Editing a minibinder against a Streptomyces RNase A-like domain-containing protein

Target, an RNase A-like domain-containing protein from Streptomyces: MNKHVGLTDEQLAMRLRDELKKTPTEYPEDRPPPKNGQEPTKWKYGQPKIGNASTFPDMDTAQKATQYNIDNNGEAIEEWLRSGPEPGKAEPFTSDSTPYGATGRNIDKEHLQKSDFPADKAETVHGVRTELVYDPDLDPPFTVLSSMPVK

Starting minibinder: LRARDFDALMLFTPEGIYIVRRMKERAPDGKARFKVFGPLPAGATAADLKKNIQIIDVSDDATVDEVARAIGIDPADVLGHLSFRKPR

Predicted complex (target, then binder):
């Protein structure tokens, strides 16, 4: 949640880059072939671990959009709960829009395929994705684990 | 905002996020009972919810500051909060 509120486009770009998978490609030349504890000097970056980075503009929008998403998915959530979900399992729920207009800014991972990462690829989005975790002790029997703007 | 007004509360602190969730059962003395998860790291997963769990009992009239104190958080460290209700 705290990484999903109030970030600039540059901060979103940095977050996606920080989540990139990386593979070592080079080690210090003054050492024999790699062994435990030796740090590489170069890395190959793969695709990000996460599919996007997004941010709500402020806490008020985060609260309103998330509450709307829970309300709008009420029937789907009830069906999920009736299905007998495994405790501790996360389940995503999404609304394509809210009554509050734009929900935030977003950068998709395809804009990170190279080491160059211009923040100008950020876009305004209107949807919200909220992850719930089943917990039968709670009323209602789930916890909101995360919520983020989405396309 | 009072404890009776939310089913879920998120407290943002320098140590991380605390998630405060209403339990089905009240305390024997009639106070509201909440399960508290946290502090949670940035990018917490469902597995992180199991690591730090406590139970608190507070009056229905408890303020956010009183909830924070019941958890053991200095209210001055609460940088912000979100509150949610059950779905409609």
């Amino acid at each position: 949640m705290n990484k999903h509120v109030g970030l600039t486009d540059e901060q979103l770009a940095m977050r996606l880059r920080d989540e990139l998978k990386k593979t070592p490609t080079e080690y210090p030349e003054d050492r024999p072939p790699p062994k435990n504890g030796q740090e590489p000097t170069k890395w190959k970056y793969g695709q990000p671990k996460i599919g996007n980075a997004s941010t709500f503009p402020d806490m008020d929008t985060a609260q309103k959009a998330t509450q709307y998403n829970i309300d709008n998915n009420g029937e789907a959530i009830e069906e999920w709960l009736r299905s007998g979900p495994e405790p501790g399992k996360a389940e995503p729920f999404t609304s394509d829009s809210t009554p509050y207009g734009a929900t935030g800014r977003n950068i998709d991972k395809e804009h990170l395929q190279k080491s160059d990462f211009p923040a100008d690829k950020a876009e305004t989005v209107h949807g919200v994705r909220t992850e719930l975790v089943y917990d039968p002790d709670l009323d209602p029997p789930f916890t909101v684990l995360s919520s983020m703007p989405v396309k | 905002l009072r404890a009776r007004d939310f089913d879920a509360l998120m407290l943002f602190t320098p140590e991380g996020i605390y998630i405060v969730r209403r339990m089905k059962e009240r305390a024997p003395d009639g106070k509201a009972r909440f399960k508290v998860f946290g502090p949670l790291p940035a990018g917490a997963t469902a597995a992180d919810l199991k690591k730090n769990i406590q139970i608190i009992d507070v009056s229905d009239d408890a303020t956010v500051d009183e909830v924070a104190r019941a958890i053991g958080i200095d209210p001055a460290d609460v940088l912000g909060h979100l509150s949610f209700r059950k779905p409609r």

All structures here are computed, and every gain, loss or retention of binding is a prediction rather than a measurement.

1. K24A shortened a binder loop lysine that lay against target D137, L138 and D139 and hydrogen-bonded to the P136 backbone. Predicted binding was weaker, so the starting design remained the incumbent. Alanine kept only the main-chain hydrogen bond to D137. The long, positive side chain probably suits this acidic loop.

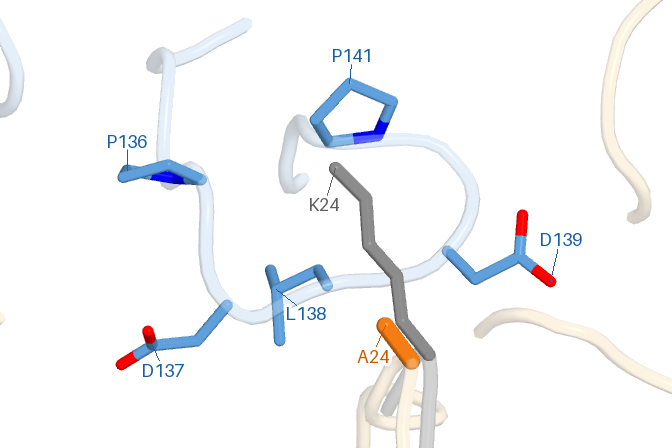
K24A beside target P136, D137, L138 and D139, with the old side chain gray, the new one orange and target residues blue. These views use one predicted model apiece and draw its polar contacts as dashes; the text counts only contacts that most of the models share.

2. A8E changed an alanine in the binder's first strand that had no consistent target contact. Computed binding went up sharply, and this design became the incumbent. The glutamate packed against target strand residues T143 and V144, hydrogen-bonding to T143 and to the V144 backbone. It seems to have supplied polar partners that alanine could not.

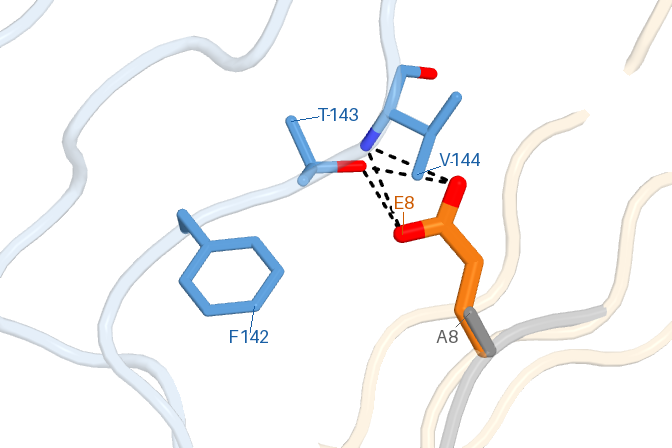
A8E with target F142, T143 and V144.

3. E8D trimmed a methylene from that glutamate on target T143 and V144. Predicted binding was about the same, and E8 stayed. Aspartate lost T143 but kept the packing and backbone hydrogen bond at V144, suggesting that a carboxylate reaching V144 matters more than its exact length.

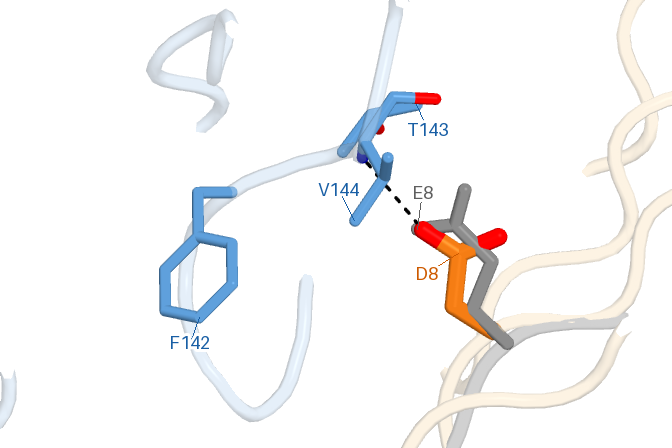
E8D with target F142, T143 and V144.

4. L82Y replaced a leucine in the binder's fifth strand that packed against M59, A62 and Q63 on a target helix. The edit was predicted to weaken binding and was dropped. Tyrosine reached target M1 but left M59, while binder I17 lost its own contact with M1. The ring may be too bulky here.

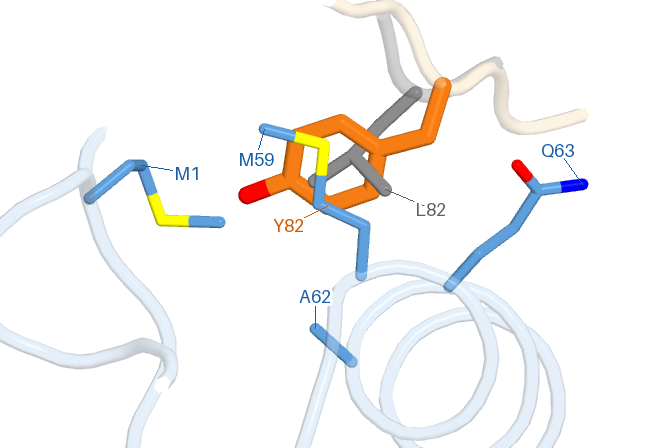
L82Y among target M1, M59, A62 and Q63.

5. I19V shortened a second-strand binder residue that only grazed target T143 and V144. Computed binding held steady, leaving the incumbent in place. Valine still brushed T143, so the missing methyl group had apparently contributed little.

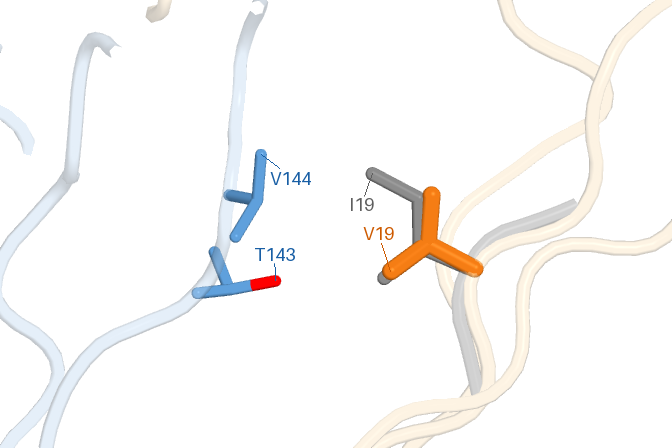
I19V near target T143 and V144.

6. H81N exchanged a histidine in the binder's fifth strand that made only glancing contact with target M59. Predicted binding hardly moved, and the edit was not kept. Asparagine sat just as loosely against M59.

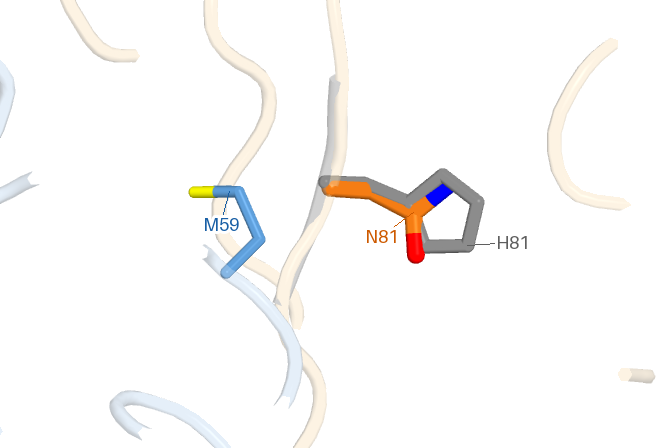
H81N near target M59.

7. L82G removed the binder side chain resting on target M59, A62 and Q63. Predicted binding was much weaker, and leucine stayed. Glycine scarcely reached Q63; binder F12 and I17 also lost target M1, and binder M10 lost V144. Removing the leucine probably loosened a whole hydrophobic cluster, and glycine may also have made the strand more flexible.

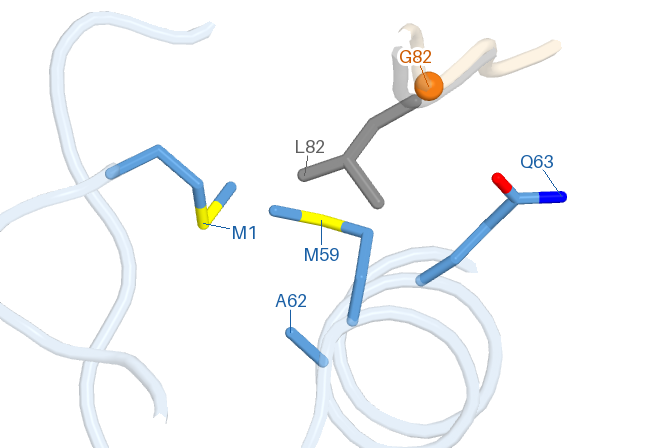
L82G among target M1, M59, A62 and Q63.

8. H81F put a hydrophobic ring in place of the binder histidine skimming target M59. Computed binding was essentially unchanged, as was the incumbent. Phenylalanine made no more of M59 than histidine had, perhaps because this position lies at the edge of the interface.

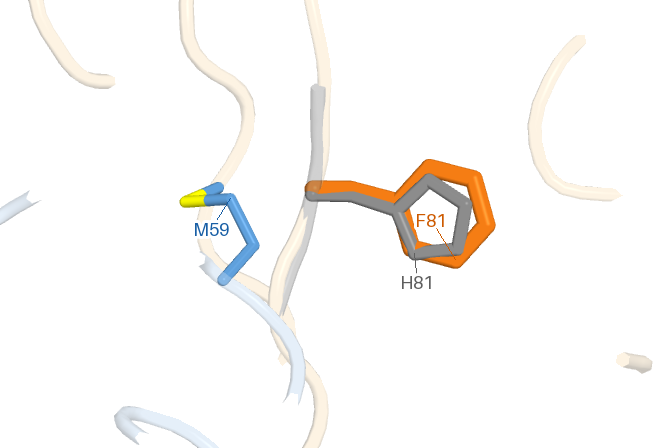
H81F near target M59.

9. R22K altered a second-strand binder residue that met target D139 through a hydrogen bond between their backbones. The edit was predicted to leave binding much as it was, and was not carried forward. Lysine preserved that bond and added packing and a salt bridge with D139. An exposed ion pair may gain little over contact with water.

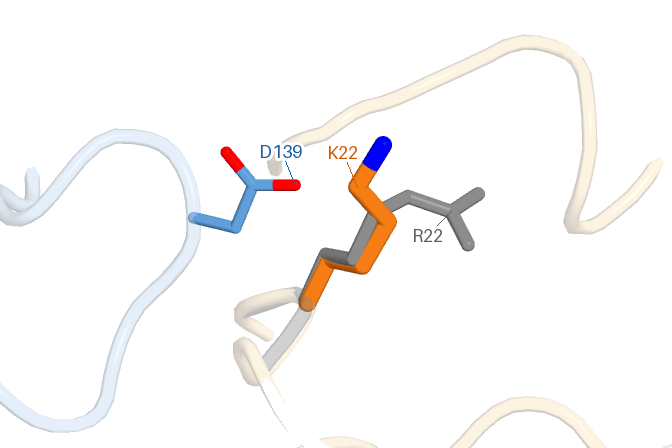
R22K beside target D139.

10. D7E lengthened a first-strand binder aspartate that packed against target P140. Predicted binding stayed level, so D7 was retained. Glutamate lay on the same proline, and its extra reach found no new partner.

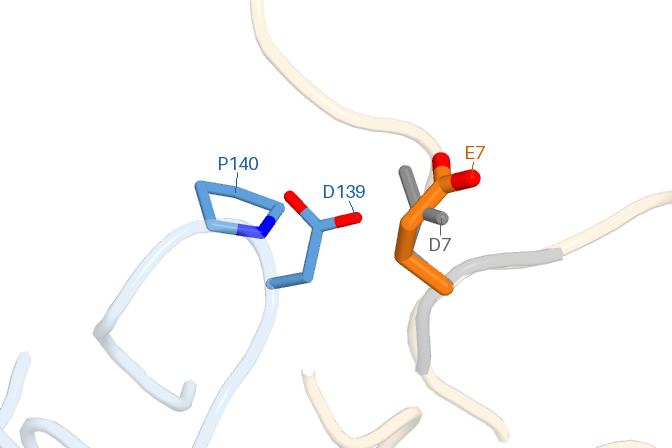
D7E beside target D139 and P140.

11. L49Y replaced a leucine on the binder's helix that sat against target strand residues V133 and L145. Computed binding went down, and the edit was discarded. Tyrosine kept L145, reached T143 and hydrogen-bonded to the V144 backbone, but gave up V133; binder F37 also lost T143. The new hydrogen bond apparently did not make up for the disturbed hydrophobic packing.

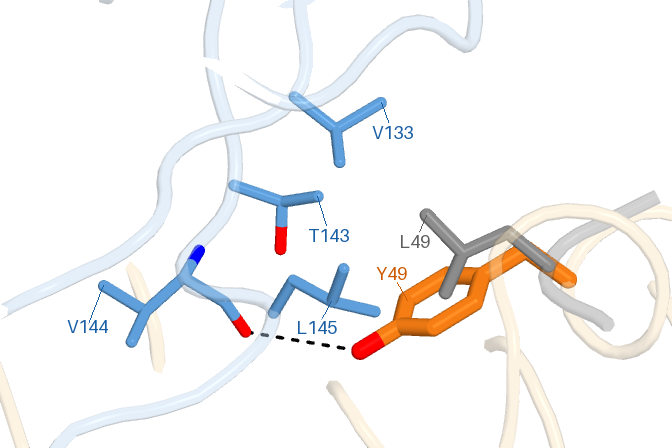
L49Y with target V133, T143, V144 and L145.

12. L82F substituted phenylalanine for the binder leucine on target M59, A62 and Q63. Predicted binding was weaker, and the incumbent stood. The ring kept those partners and added target M1, so its contacts alone do not explain the loss. Taken with tyrosine and glycine, it suggests a site that needs filling but fits leucine better than an aromatic ring.

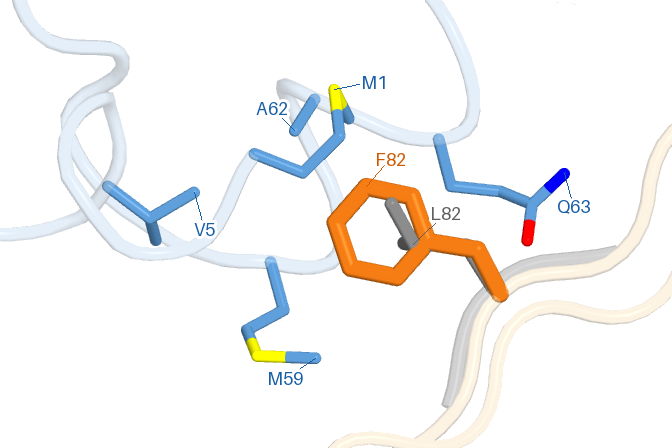
L82F among target M1, M59, A62 and Q63.

13. I17L moved the branch point of a second-strand binder side chain that packed against target M1. There was no appreciable change in computed binding, and I17 stayed. Leucine only brushed M1, implying that close packing from this position is not essential.

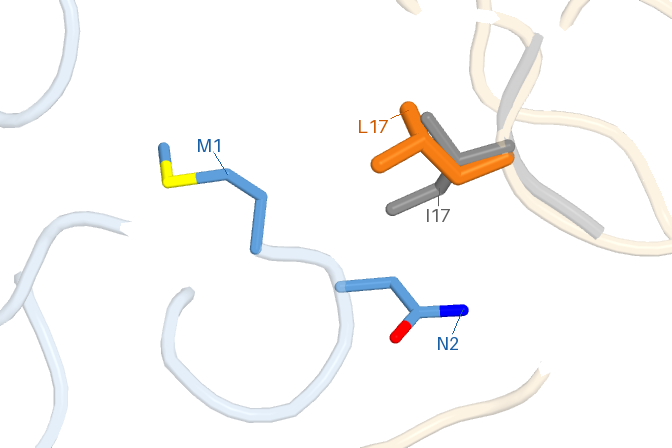
I17L near target M1 and N2.

14. R88K changed the binder's C-terminal arginine, which packed against target D71, formed a salt bridge with it and hydrogen-bonded to it through the binder backbone. Predicted binding was similar, and arginine was retained. Lysine kept only the packing. Polar contacts at a presumably mobile chain end may count for little.

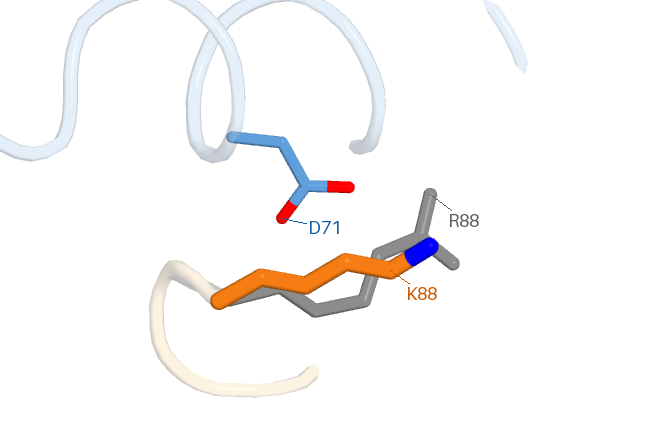
R88K beside target D71.

15. H81S placed a small polar residue where the binder histidine grazed target M59. Computed binding neither rose nor fell noticeably, and the incumbent remained. Serine was equally marginal to M59. With asparagine and phenylalanine also tolerated, this position seems indifferent to size and polarity.

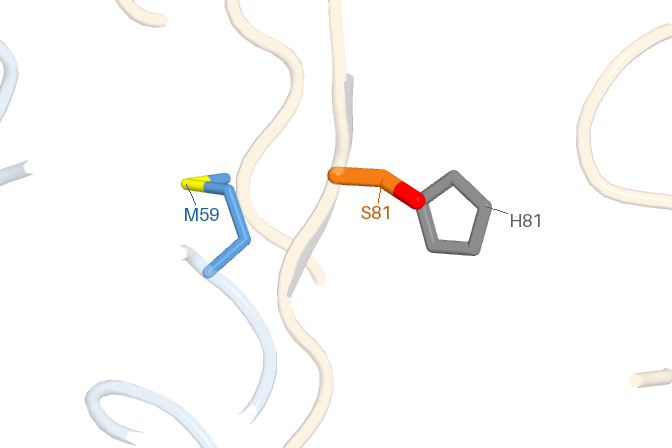
H81S near target M59.

16. I19Y enlarged the binder isoleucine lying just within reach of target T143 and V144. The edit was predicted to weaken binding and was not adopted. Tyrosine only skimmed V144 and L145. Around it, binder E8 lost its packing on V144, binder D7 left P140, and binder R21 rearranged its hydrogen bonds. Since valine was tolerated, the ring probably crowded its neighbours.

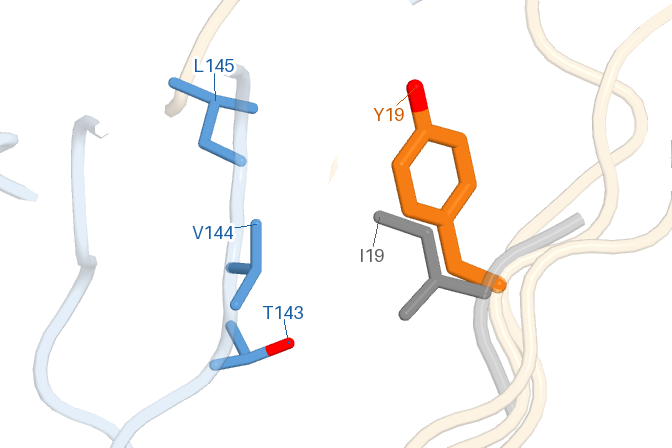
I19Y near target T143, V144 and L145.

17. D7N removed the charge from the binder aspartate resting on target P140. Predicted binding was effectively unchanged, so aspartate stayed. Asparagine kept P140 and added a hydrogen bond to the D139 backbone. Neither that bond nor the charge appears decisive.

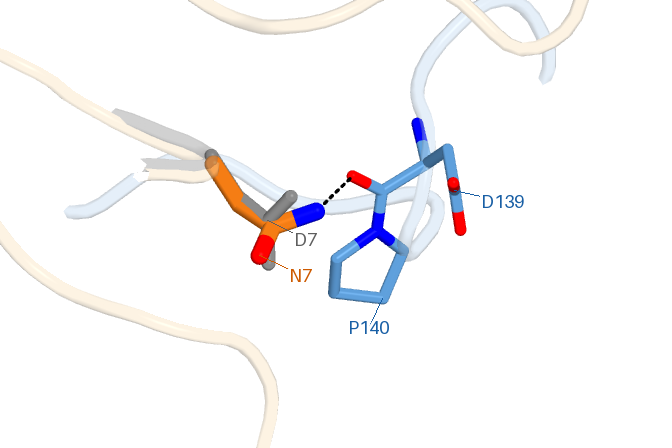
D7N beside target D139 and P140.

18. F84Q replaced a phenylalanine in the binder's fifth strand that lay along target helix residues Q63, T66, Q67 and I70. Computed binding fell steeply, and F84 was kept. Glutamine packed only against T66, although neighbouring binder S83 gained a hydrogen bond to Q63. A flexible polar side chain probably cannot cover this helix face as the broad ring did.

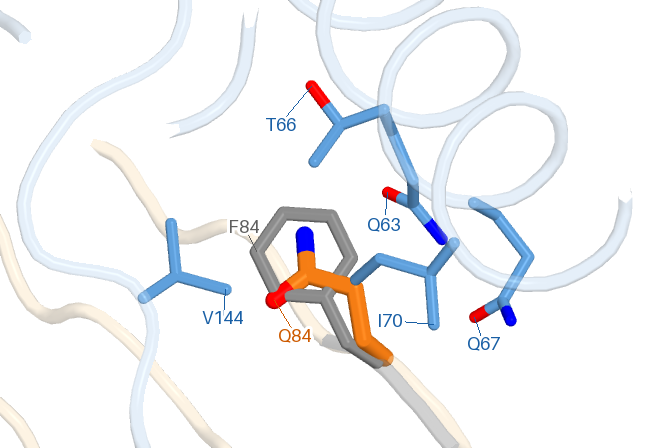
F84Q against target Q63, T66, Q67 and I70.

19. K86F changed a lysine in the binder's C-terminal loop that packed against target P140. Predicted binding was stronger, making this design the incumbent. Phenylalanine kept P140 and reached I70, F142 and V144. Meanwhile binder F84 gave up I70, and binder R88 moved from target D71 to a salt bridge with D139. The gain likely came from burying a ring in the nonpolar patch between the target's helix and strand.

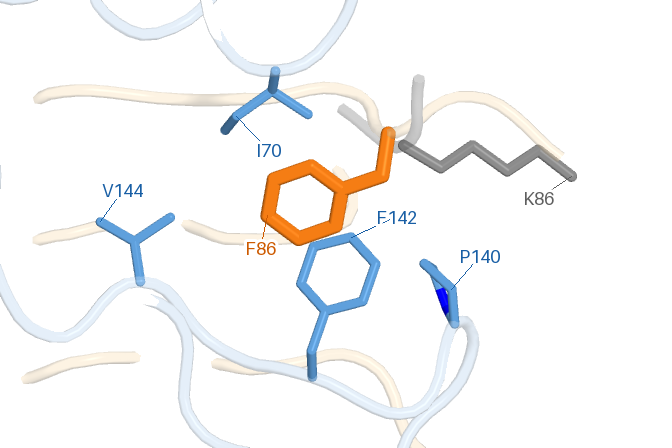
K86F among target I70, P140, F142 and V144.

The best design overall carried A8E+K86F, and its predicted binding was much stronger than that of the starting design.

Its sequence: LRARDFDELMLFTPEGIYIVRRMKERAPDGKARFKVFGPLPAGATAADLKKNIQIIDVSDDATVDEVARAIGIDPADVLGHLSFRFPR

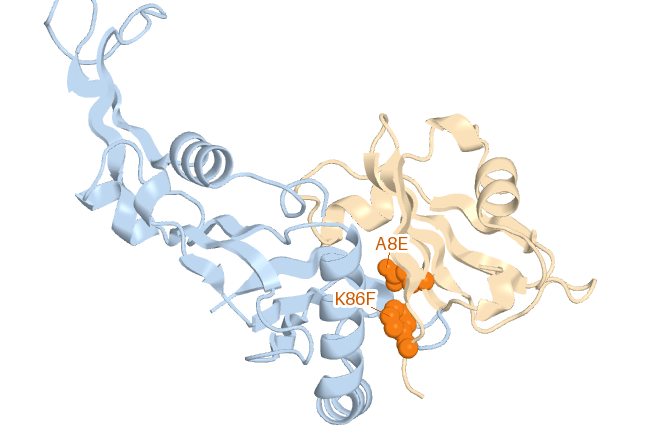
The whole final complex, with the target pale blue, the binder pale orange and the side chains of A8E+K86F as orange spheres.

The predictions favor a binder that covers this target's nonpolar patches with well-fitted side chains. That means leucine at binder position 82 against target M59 and Q63, phenylalanine at 84 along the same helix, phenylalanine at 86 among target I70, P140, F142 and V144, and leucine at 49 on target V133 and L145. They also favor a carboxylate, glutamate or aspartate, at binder position 8 to meet the target's V144 backbone, and lysine at 24 along the acidic loop around target D137. Binder M10, F12, R21 and K35 also sat in the modelled interface, but were never varied.

Binder positions 7, 17, 22, 81 and 88 tolerated the substitutions tried, and the extra hydrogen bond at 7 and salt bridge at 22 brought no predicted benefit. The predictions argue against tyrosine at 19 or 49, aromatic rings at 82, stripping the side chain from 24 or 82, and trading the ring at 84 for glutamine.